User: What surface of the target does this antibody Fv cover?

Advisor: It covers an acidic helix with exposed hydrophobic side chains, plus the neighbouring loops and a strand, on a phosphotyrosine protein phosphatase I domain-containing protein from Rhodobacterales. All structures and binding effects here are computed and would need experimental confirmation.

User: The target sequence is: MRVLFICSSNLIRSPTAERHFANHPGIETLSAGIGADALRPLTAELIDWADLILTMEEGYADHVRERFADALGDTPMASLDVPDKFRRDAPELIALLEQQCAGWISGTGQQVR

The starting Fv is: VH: QVQLVQSGAEVKKPGSSVKVSCKASGGIFSSDDISWVRQAPGQGLEWMGWINARKGKINYAQKFQGRVIITADESSNTAYMELNSLKSEDTAVYYCAKGAKVLTLGPRASRTYFMDIWGQGTMVTVSS VL: DIVLTQTPLSLPVSLGDQASISCRSSQSLVDSNGVNHLHWYLQKPGQSPKLLIYKASTRGSGVPDRFSGSGSGTDFTLKISRVEAEDLGVYFCSQSFNRNSFTFGAGTKLELK

In silico complex, binder last:
């Protein structure tokens, strides 16, 4: 299962999620950002690659629906509600990501919803 | 480990329709593109279209637009190809194939598609 | 539609020979990242096609290293360093540069002299 994590700058939240969930069996992960200064800019190619899209905030999901509707199609997408207040790889960020992803990603790397 | 198993051979009359099934076993069907490709006797390969059930996307080759209907049923892991208004030149082996998506990261992401797993083929003979 | 022209259409060989098959495209198949959207399939007698090479030069899973692909843009070559009996069949090149119109070469039949 291919999971794309999206935040604004692709510096902290989405790379932490990408790295953490890459260890789950049966999961491939990438991350991207929607901001002008994003390290990996979101593209239609990344959206098309994904089987599941998880955004850190609802505003990022709205951006994907607005700017990438054709590439998105019916691809499952949800917001994790993970605020921009952590450092990269912080244990509290990882714990929150696991909590918020539990309804979407199982411990075995399968999509739940 | 994924296998694609197709429905059996069919003999059809001109003007009729055929519906070929393609059942995936041992994998998640809905997250992959399923293509349909045909091969007339002694001829090359001709792509007909693809479907991605998870993304809700379908694309038909221009030659078959209006004659082919490609569908999928996620609950049974089965894709279908229906070809209408059959003619003798539609006599062929019809394959389903699972597409692979390969993403190459660089200055911009590139994606490519190829068919990595093929069904056994379904012979459709159109004769009067 | 992108036309792929294979030469030769028939290639008689003895076991142990080198073999070389050409595929020429009517349009460039290399994208702006340098990726060539050209693939090779082998169809053995009485069997379905099987993936051999993708992205012009990357071997598929389980494909022996005697198979190599090369080329870029419009001109591509498949080479077999030492032909074995299991290599006999029809070789097809295919392009996925245009996802709305996948096309195949006419095939090259590799057969014993």
């Amino acid at each position: 299962m291919r999971v794309l994590f999206i935040c604004s700058s692709n510096l902290i939240r989405s790379p932490t999620a990408e790295r953490h969930f890459a260890n789950h069996p049966g999961i491939e992960t990438l991350s991207a950002g929607i901001g002008a200064d994003a390290l990996r800019p979101l593209t239609a190619e990344l959206i098309d690659w994904a089987d599941l899209i998880l955004t850190m905030e609802e505003g990022y999901a709205d951006h994907v629906r607005e700017r990438f509707a054709d590439a998105l199609g019916d691809t499952p997408m949800a917001s994790l509600d993970v605020p921009d207040k952590f450092r990269r790889d912080a244990p509290e960020l990882i714990a929150l990501l696991e909590q918020q992803c539990a309804g979407w990603i199982s411990g075995t790397g399968q999509q739940v919803r | 480990q994924v296998q694609l198993v197709q429905s059996g051979a069919e003999v059809k009359k001109p003007g009729s329709s055929v519906k070929v099934s393609c059942k995936a076993s041992g994998g998640i069907f809905s997250s992959d593109d399923i293509s349909w490709v045909r091969q007339a006797p002694g001829q090359g390969l001709e792509w007909m279209g693809w479907i991605n059930a998870r993304k809700g996307k379908i694309n038909y080759a221009q030659k078959f637009q209006g004659r082919v209907i490609i569908t999928a049923d996620e609950s049974s892991n089965t894709a279908y190809m229906e070809l209408n208004s059959l003619k003798s030149e539609d006599t062929a082996v019809y394959y389903c194939a699972k597409g692979a998506k390969v993403l190459t990261l660089g200055p911009r992401a590139s994606r490519t598609y190829f068919m990595d797993i093929w069904g056994q083929g379904t012979m459709v003979t159109v004769s009067s | 539609d992108i036309v792929l022209t294979q030469t030769p259409l028939s290639l008689p060989v003895s076991l142990g020979d080198q073999a070389s098959i050409s595929c020429r495209s009517s349009q460039s198949l290399v994208d702006s990242n340098g990726v060539n959207h050209l693939h090779w399939y082998l169809q053995k007698p009485g069997q379905s096609p099987k993936l051999l090479i993708y992205k012009a030069s990357t071997r598929g899973s389980g494909v022996p290293d005697r198979f190599s692909g090369s080329g870029s843009g419009t001109d591509f070559t498949l080479k077999i360093s030492r032909v074995e009996a299991e290599d006999l069949g029809v070789y097809f090149c295919s392009q996925s540069f245009n996802r709305n119109s996948f096309t195949f070469g006419a095939g090259t039949k590799l057969e014993l002299k």

Numbering is sequential along each chain, with HC for heavy and LC for light, and the parent is the best design so far. HC Lys57 touches the target's Asp70 and Ala71, and HC Ala109 rests on its Leu46. Would HC p.Lys57Leu/p.Ala109His bind less well than the parent?

Advisor: Yes, it is predicted to bind less well. The mutant has no reliable pose, so its contacts are unknown. Leucine cannot donate lysine's side-chain hydrogen bonds, but either replacement could be responsible.

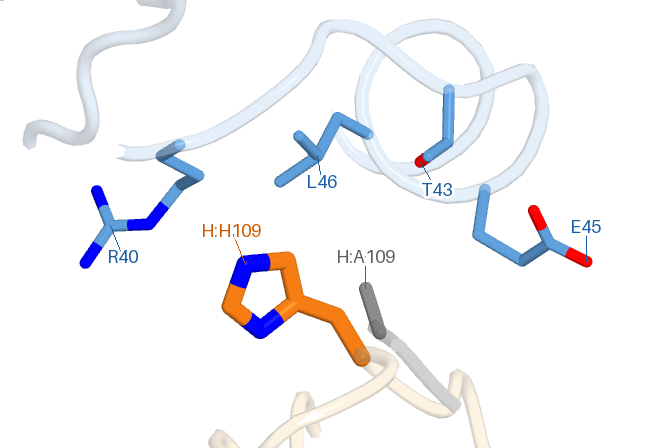
HC p.Ala109His, laid onto the parent's pose near target Thr43, Glu45 and Leu46, with the old side chain gray, the new orange and the target blue. Dashes in these pictures mark polar contacts in a single prediction; a bond that most other predictions lack is treated as absent in the text.

User: HC Arg54 contacts target Asp51, Pro76 and Gln111, while HC Gly56 grazes Asp74. Would HC p.Arg54Tyr/p.Gly56Ser lose grip?

Advisor: No, its predicted grip tightens, and it becomes the parent. Tyr54 gives up Gln111 but keeps the Asp51 backbone hydrogen bond and the packing on Asp51 and Pro76. Ser56 adds a hydrogen bond to Asp74. Both the ring and the new hydroxyl may contribute.

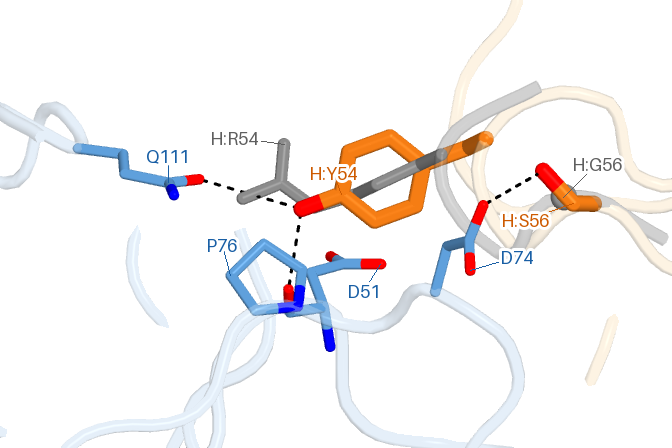
HC p.Arg54Tyr/p.Gly56Ser with target Asp51, Asp74, Pro76 and Gln111.

User: HC Lys57 now salt-bridges target Asp48 and bonds to Ala71's backbone, and HC Tyr113 hydrogen-bonds to Asp48. Is the interaction likely to be reinforced by HC p.Lys57Ser/p.Tyr113Phe?

Advisor: No, the prediction is that it is undermined. Neither new residue keeps a stable contact, probably because serine is short and uncharged and phenylalanine lacks the hydroxyl.

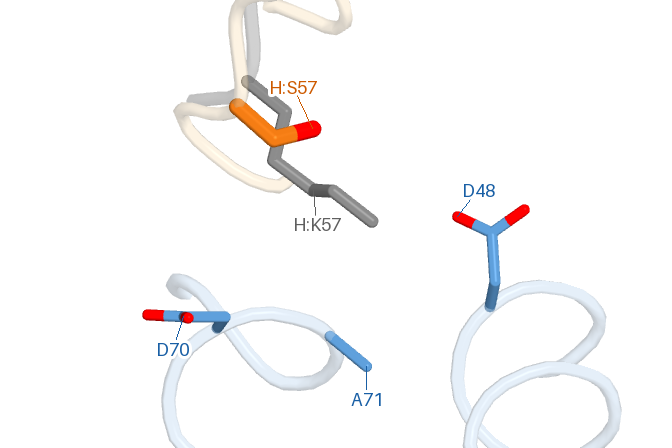
HC p.Lys57Ser with target Asp48, Asp70 and Ala71.

User: Neither HC Ser110 nor LC Asn98 touches the target consistently. Would HC p.Ser110Thr/LC p.Asn98Asp bind less well?

Advisor: No, it is predicted to bind better, and both replacements are kept. Thr110 brushes target Glu45, Asp98 stays out of contact, and HC Leu103 gains packing on Glu45. These small changes do not clearly explain the gain.

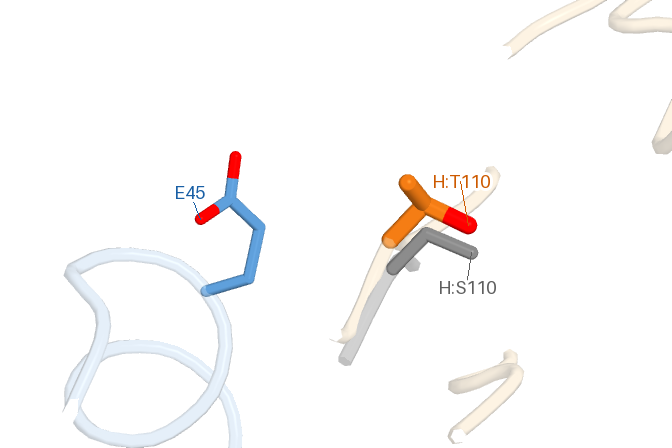
HC p.Ser110Thr with target Glu45.

User: HC Tyr54 lies on target Asp51 and Pro76, while LC Arg99 has no stable contact in this parent. Would HC p.Tyr54Lys/LC p.Arg99Ala lose grip?

Advisor: Yes, its modelled grip loosens. Lys54 only skims Asp51 and Asp74, and Ala99 makes no lasting contact. Losing the ring's packing is a plausible cause, though removing a positive LC charge may also matter.

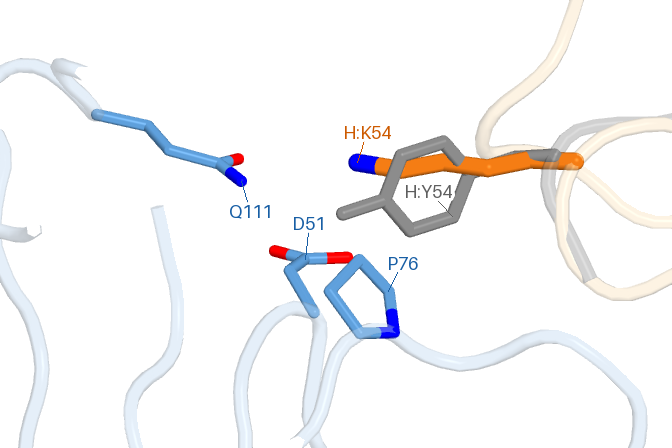
HC p.Tyr54Lys with target Asp51, Pro76 and Gln111.

User: HC Leu105 packs against target Leu30 and Arg40, and HC Ala109 against Leu46. Is HC p.Leu105Ile/p.Ala109Gln likely to reinforce the interaction?

Advisor: No, it is expected to undermine it. Gln109 adds a hydrogen bond to Thr43, but Ile105 loses Arg40, and HC Lys101 loses its bond to Asp48's backbone. Different branching or added bulk may unsettle this loop.

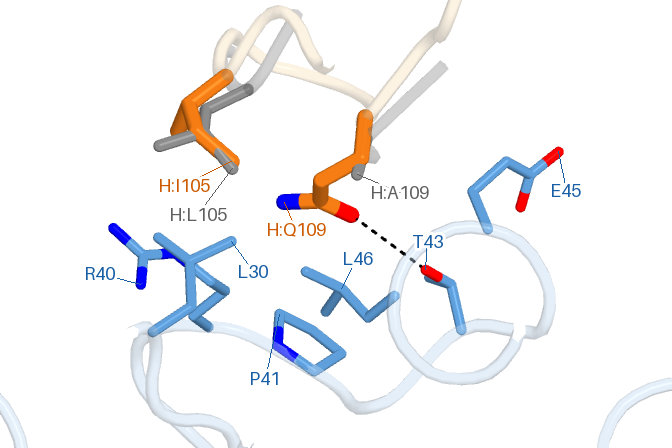
HC p.Leu105Ile/p.Ala109Gln with target Leu30, Arg40, Thr43 and Leu46.

User: With HC Tyr54 on target Asp51 and Pro76, and HC Leu105 on Leu30 and Arg40, would HC p.Tyr54Arg/p.Leu105Glu bind less well?

Advisor: Yes, far less well in the prediction, and no trustworthy pose emerges. A carboxylate beside hydrophobic Leu30 may be costly, but the tyrosine is lost too.

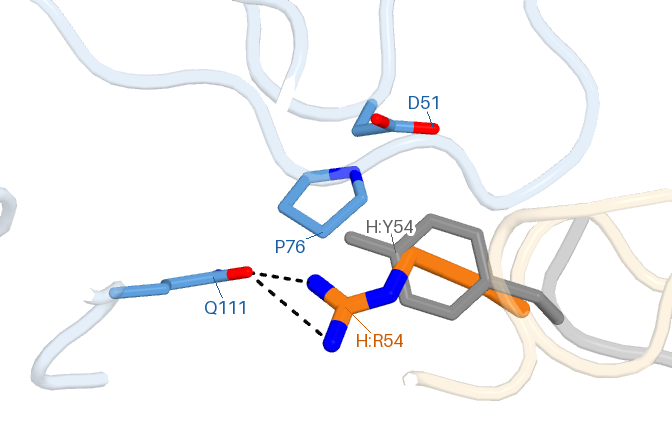
HC p.Tyr54Arg with target Asp51, Pro76 and Gln111.

User: HC Arg111 lies against target Asp48 and salt-bridges it. Would HC p.Arg111Met lose grip?

Advisor: No, its computed grip tightens, making it the new parent. Met111 packs against Glu45, Asp48 and Trp49. Its flexible nonpolar chain probably fits the helix well enough to outweigh the salt bridge, especially as Asp48 has other partners.

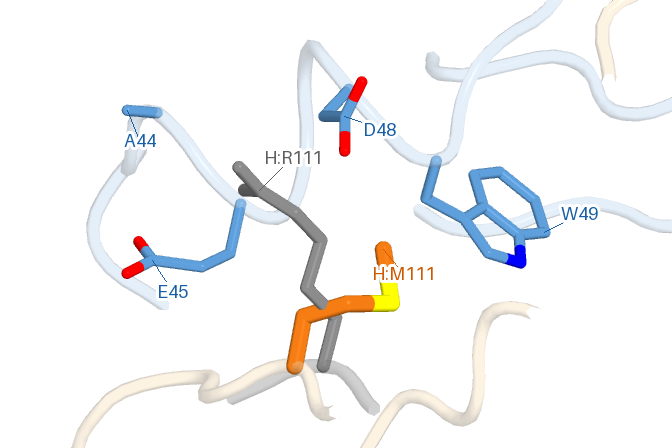
HC p.Arg111Met with target Glu45, Asp48 and Trp49.

User: HC Ser31 hydrogen-bonds to target Asp51. Is HC p.Ser31Met likely to reinforce the interaction?

Advisor: No, predicted binding is about the same, so the parent stays. Met31 rests against Asp51, apparently trading the hydrogen bond for packing of similar value.

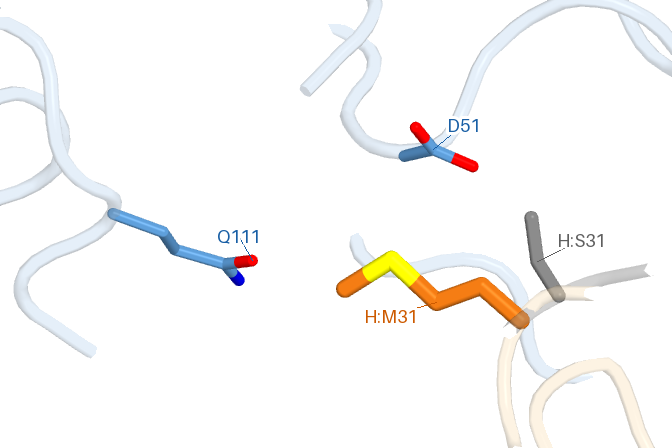
HC p.Ser31Met with target Asp51 and Gln111.

User: HC Lys57 salt-bridges target Asp48, bonds to Ala71's backbone and lies along Ala71 and Gly73. Would HC p.Lys57Thr bind less well?

Advisor: Yes, it is predicted to bind far less well. Thr57 merely grazes Asp70 and Gly73, and HC Leu103 and Arg108 lose packing on Glu45 and Thr43. As a lone replacement, it suggests that position 57 needs reach and positive charge.

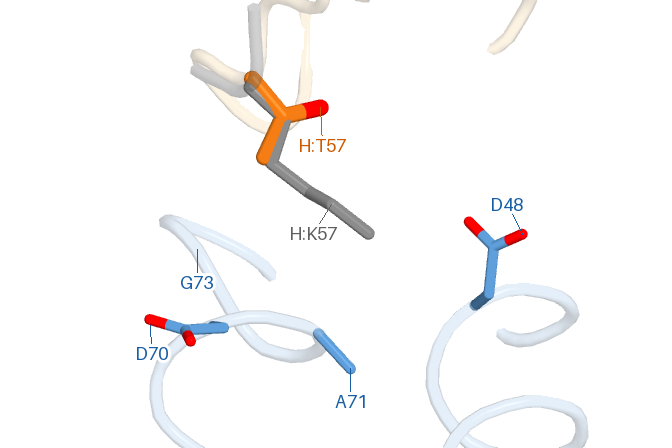
HC p.Lys57Thr with target Asp48, Asp70, Ala71 and Gly73.

User: HC Asp32 has no persistent target contact. Would HC p.Asp32Glu lose grip?

Advisor: No, its modelled grip stays about the same, and the parent is retained. Glu32 keeps the charge and still does not engage the target.

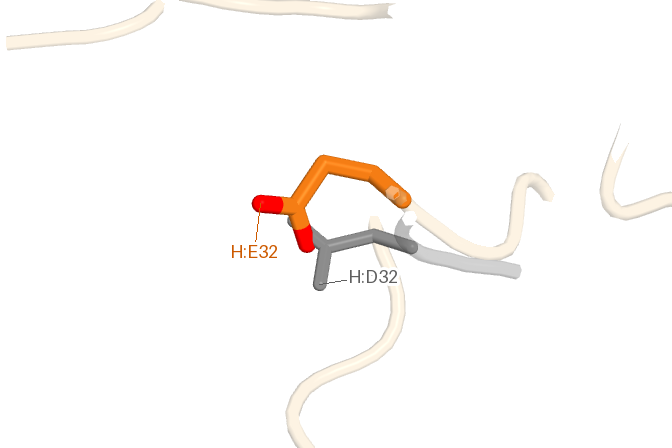
HC p.Asp32Glu, with no target residue near enough to draw.

User: HC Leu105 sits on target Leu30 and Arg40, and HC Tyr113 bonds to Asp48. Is HC p.Leu105Phe/p.Tyr113His likely to reinforce the interaction?

Advisor: No, it is predicted to undermine it severely. Phe105 keeps leucine's partners, while the shorter His113 hardly reaches Asp48. The lost hydrogen bond may matter, although a poor fit of phenylalanine cannot be excluded.

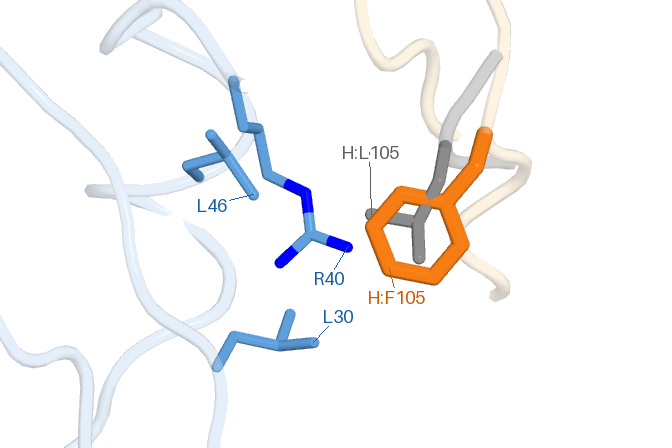
HC p.Leu105Phe with target Leu30, Arg40 and Leu46.

User: HC Ser56 hydrogen-bonds to target Asp74, and HC Pro107 brushes Pro41. Would HC p.Ser56Thr/p.Pro107Ser bind less well?

Advisor: Yes, predicted binding is far weaker, with no dependable pose to inspect. Threonine's branching or the loss of proline's rigidity could disturb the loops, but that is conjecture.

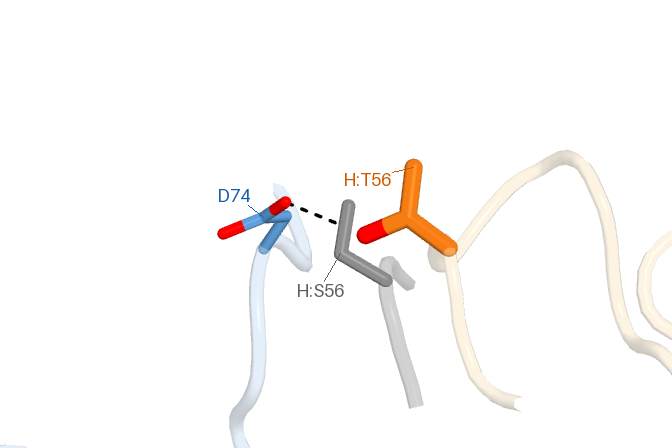
HC p.Ser56Thr with target Asp74.

User: HC Leu103 packs against target Glu45 and Trp49, and HC Ala109 against Leu46. Would HC p.Leu103Ser/p.Ala109Leu lose grip?

Advisor: Yes, its grip is expected to loosen. Leu109 reaches Leu30, Leu46 and Trp49, but Ser103 only skims Trp49, and HC Lys101 loses its salt bridge to Asp48. Bulk at 109 apparently cannot substitute for bulk at 103.

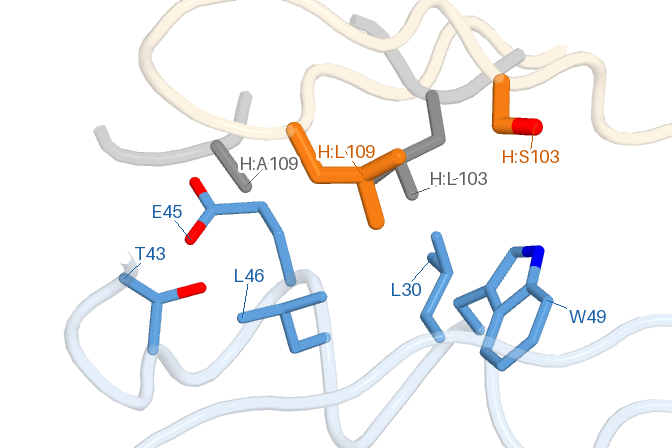
HC p.Leu103Ser/p.Ala109Leu with target Leu30, Glu45, Leu46 and Trp49.

User: HC Ser56 bonds to target Asp74, while HC Lys57 contacts Asp48, Ala71 and Gly73. Is HC p.Ser56Arg/p.Lys57Arg likely to reinforce the interaction?

Advisor: Yes, it is predicted to, and this mutant becomes the parent. Arg56 forms a salt bridge with Asp74. Arg57 keeps the Asp48 bridge and the packing, while its hydrogen bond moves from Ala71's backbone to Asp70's. Long cationic side chains seem to suit this acidic surface, though the credit cannot be divided.

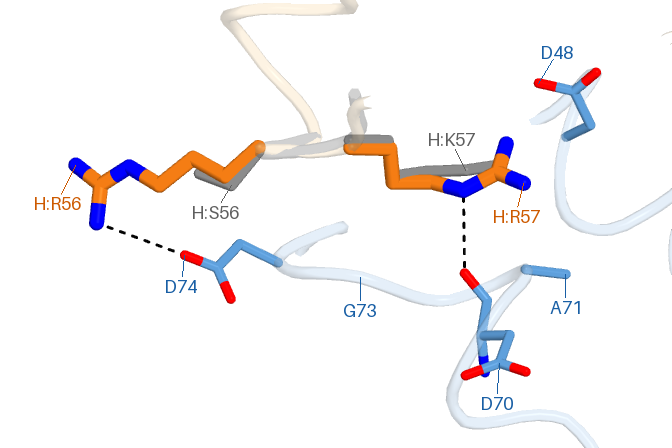
HC p.Ser56Arg/p.Lys57Arg with target Asp48, Asp70, Ala71, Gly73 and Asp74.

User: HC Tyr54 still covers target Asp51 and Pro76, and HC Arg108 rests on Thr43. Would HC p.Tyr54Arg/p.Arg108Thr bind less well?

Advisor: Yes, far less well by prediction. Arg54 shifts to Asp74 and Thr75, leaving Asp51 and Pro76, and Thr108 holds no stable contact. Either loss could be responsible.

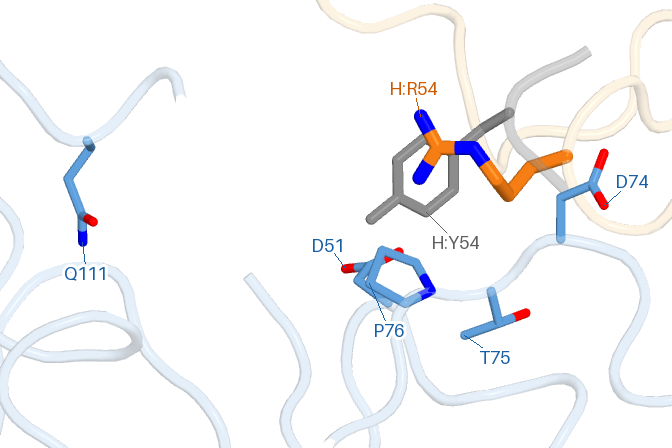
HC p.Tyr54Arg with target Asp51, Asp74, Thr75 and Pro76.

User: Which design is best overall?

Advisor: The one carrying HC p.Arg54Tyr/p.Gly56Arg/p.Lys57Arg/p.Ser110Thr/p.Arg111Met and LC p.Asn98Asp. It has a confidently modelled interface and is predicted to bind far better than the start.

Its sequence is: VH: QVQLVQSGAEVKKPGSSVKVSCKASGGIFSSDDISWVRQAPGQGLEWMGWINAYKRRINYAQKFQGRVIITADESSNTAYMELNSLKSEDTAVYYCAKGAKVLTLGPRATMTYFMDIWGQGTMVTVSS VL: DIVLTQTPLSLPVSLGDQASISCRSSQSLVDSNGVNHLHWYLQKPGQSPKLLIYKASTRGSGVPDRFSGSGSGTDFTLKISRVEAEDLGVYFCSQSFDRNSFTFGAGTKLELK

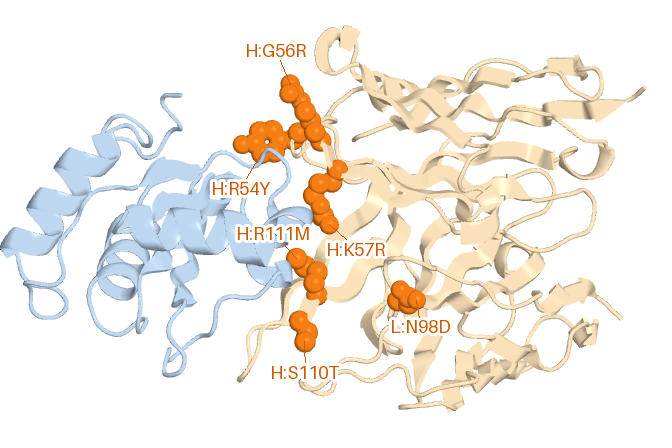
The whole final complex, with the target pale blue, the binder pale orange and the side chains that differ from the start as orange spheres.

User: What does this target want from a binder?

Advisor: The predictions favor positive charges and hydrogen-bond donors around its aspartates. Target Asp48 is the hub, salt-bridged by HC Arg57, HC Lys101 and LC Arg99 and hydrogen-bonded by HC Tyr113. HC Arg56 pairs with target Asp74, and HC Lys55, never varied, bonds to backbone at the end of the helix.

Elsewhere they favor packing over charge: HC Tyr54 on target Asp51 and Pro76, HC Leu103 and Met111 on Glu45 and Trp49, HC Leu105 on Leu30 and Arg40, and a small HC Ala109 on Leu46. The replacements at HC 31 and 32 make little difference.

The clearest thing to avoid is a short, uncharged side chain at HC 57. The predictions also disfavor a basic residue at HC 54, a larger one at 109, and replacing HC Leu103, Leu105 or Tyr113, though that evidence comes only from paired replacements.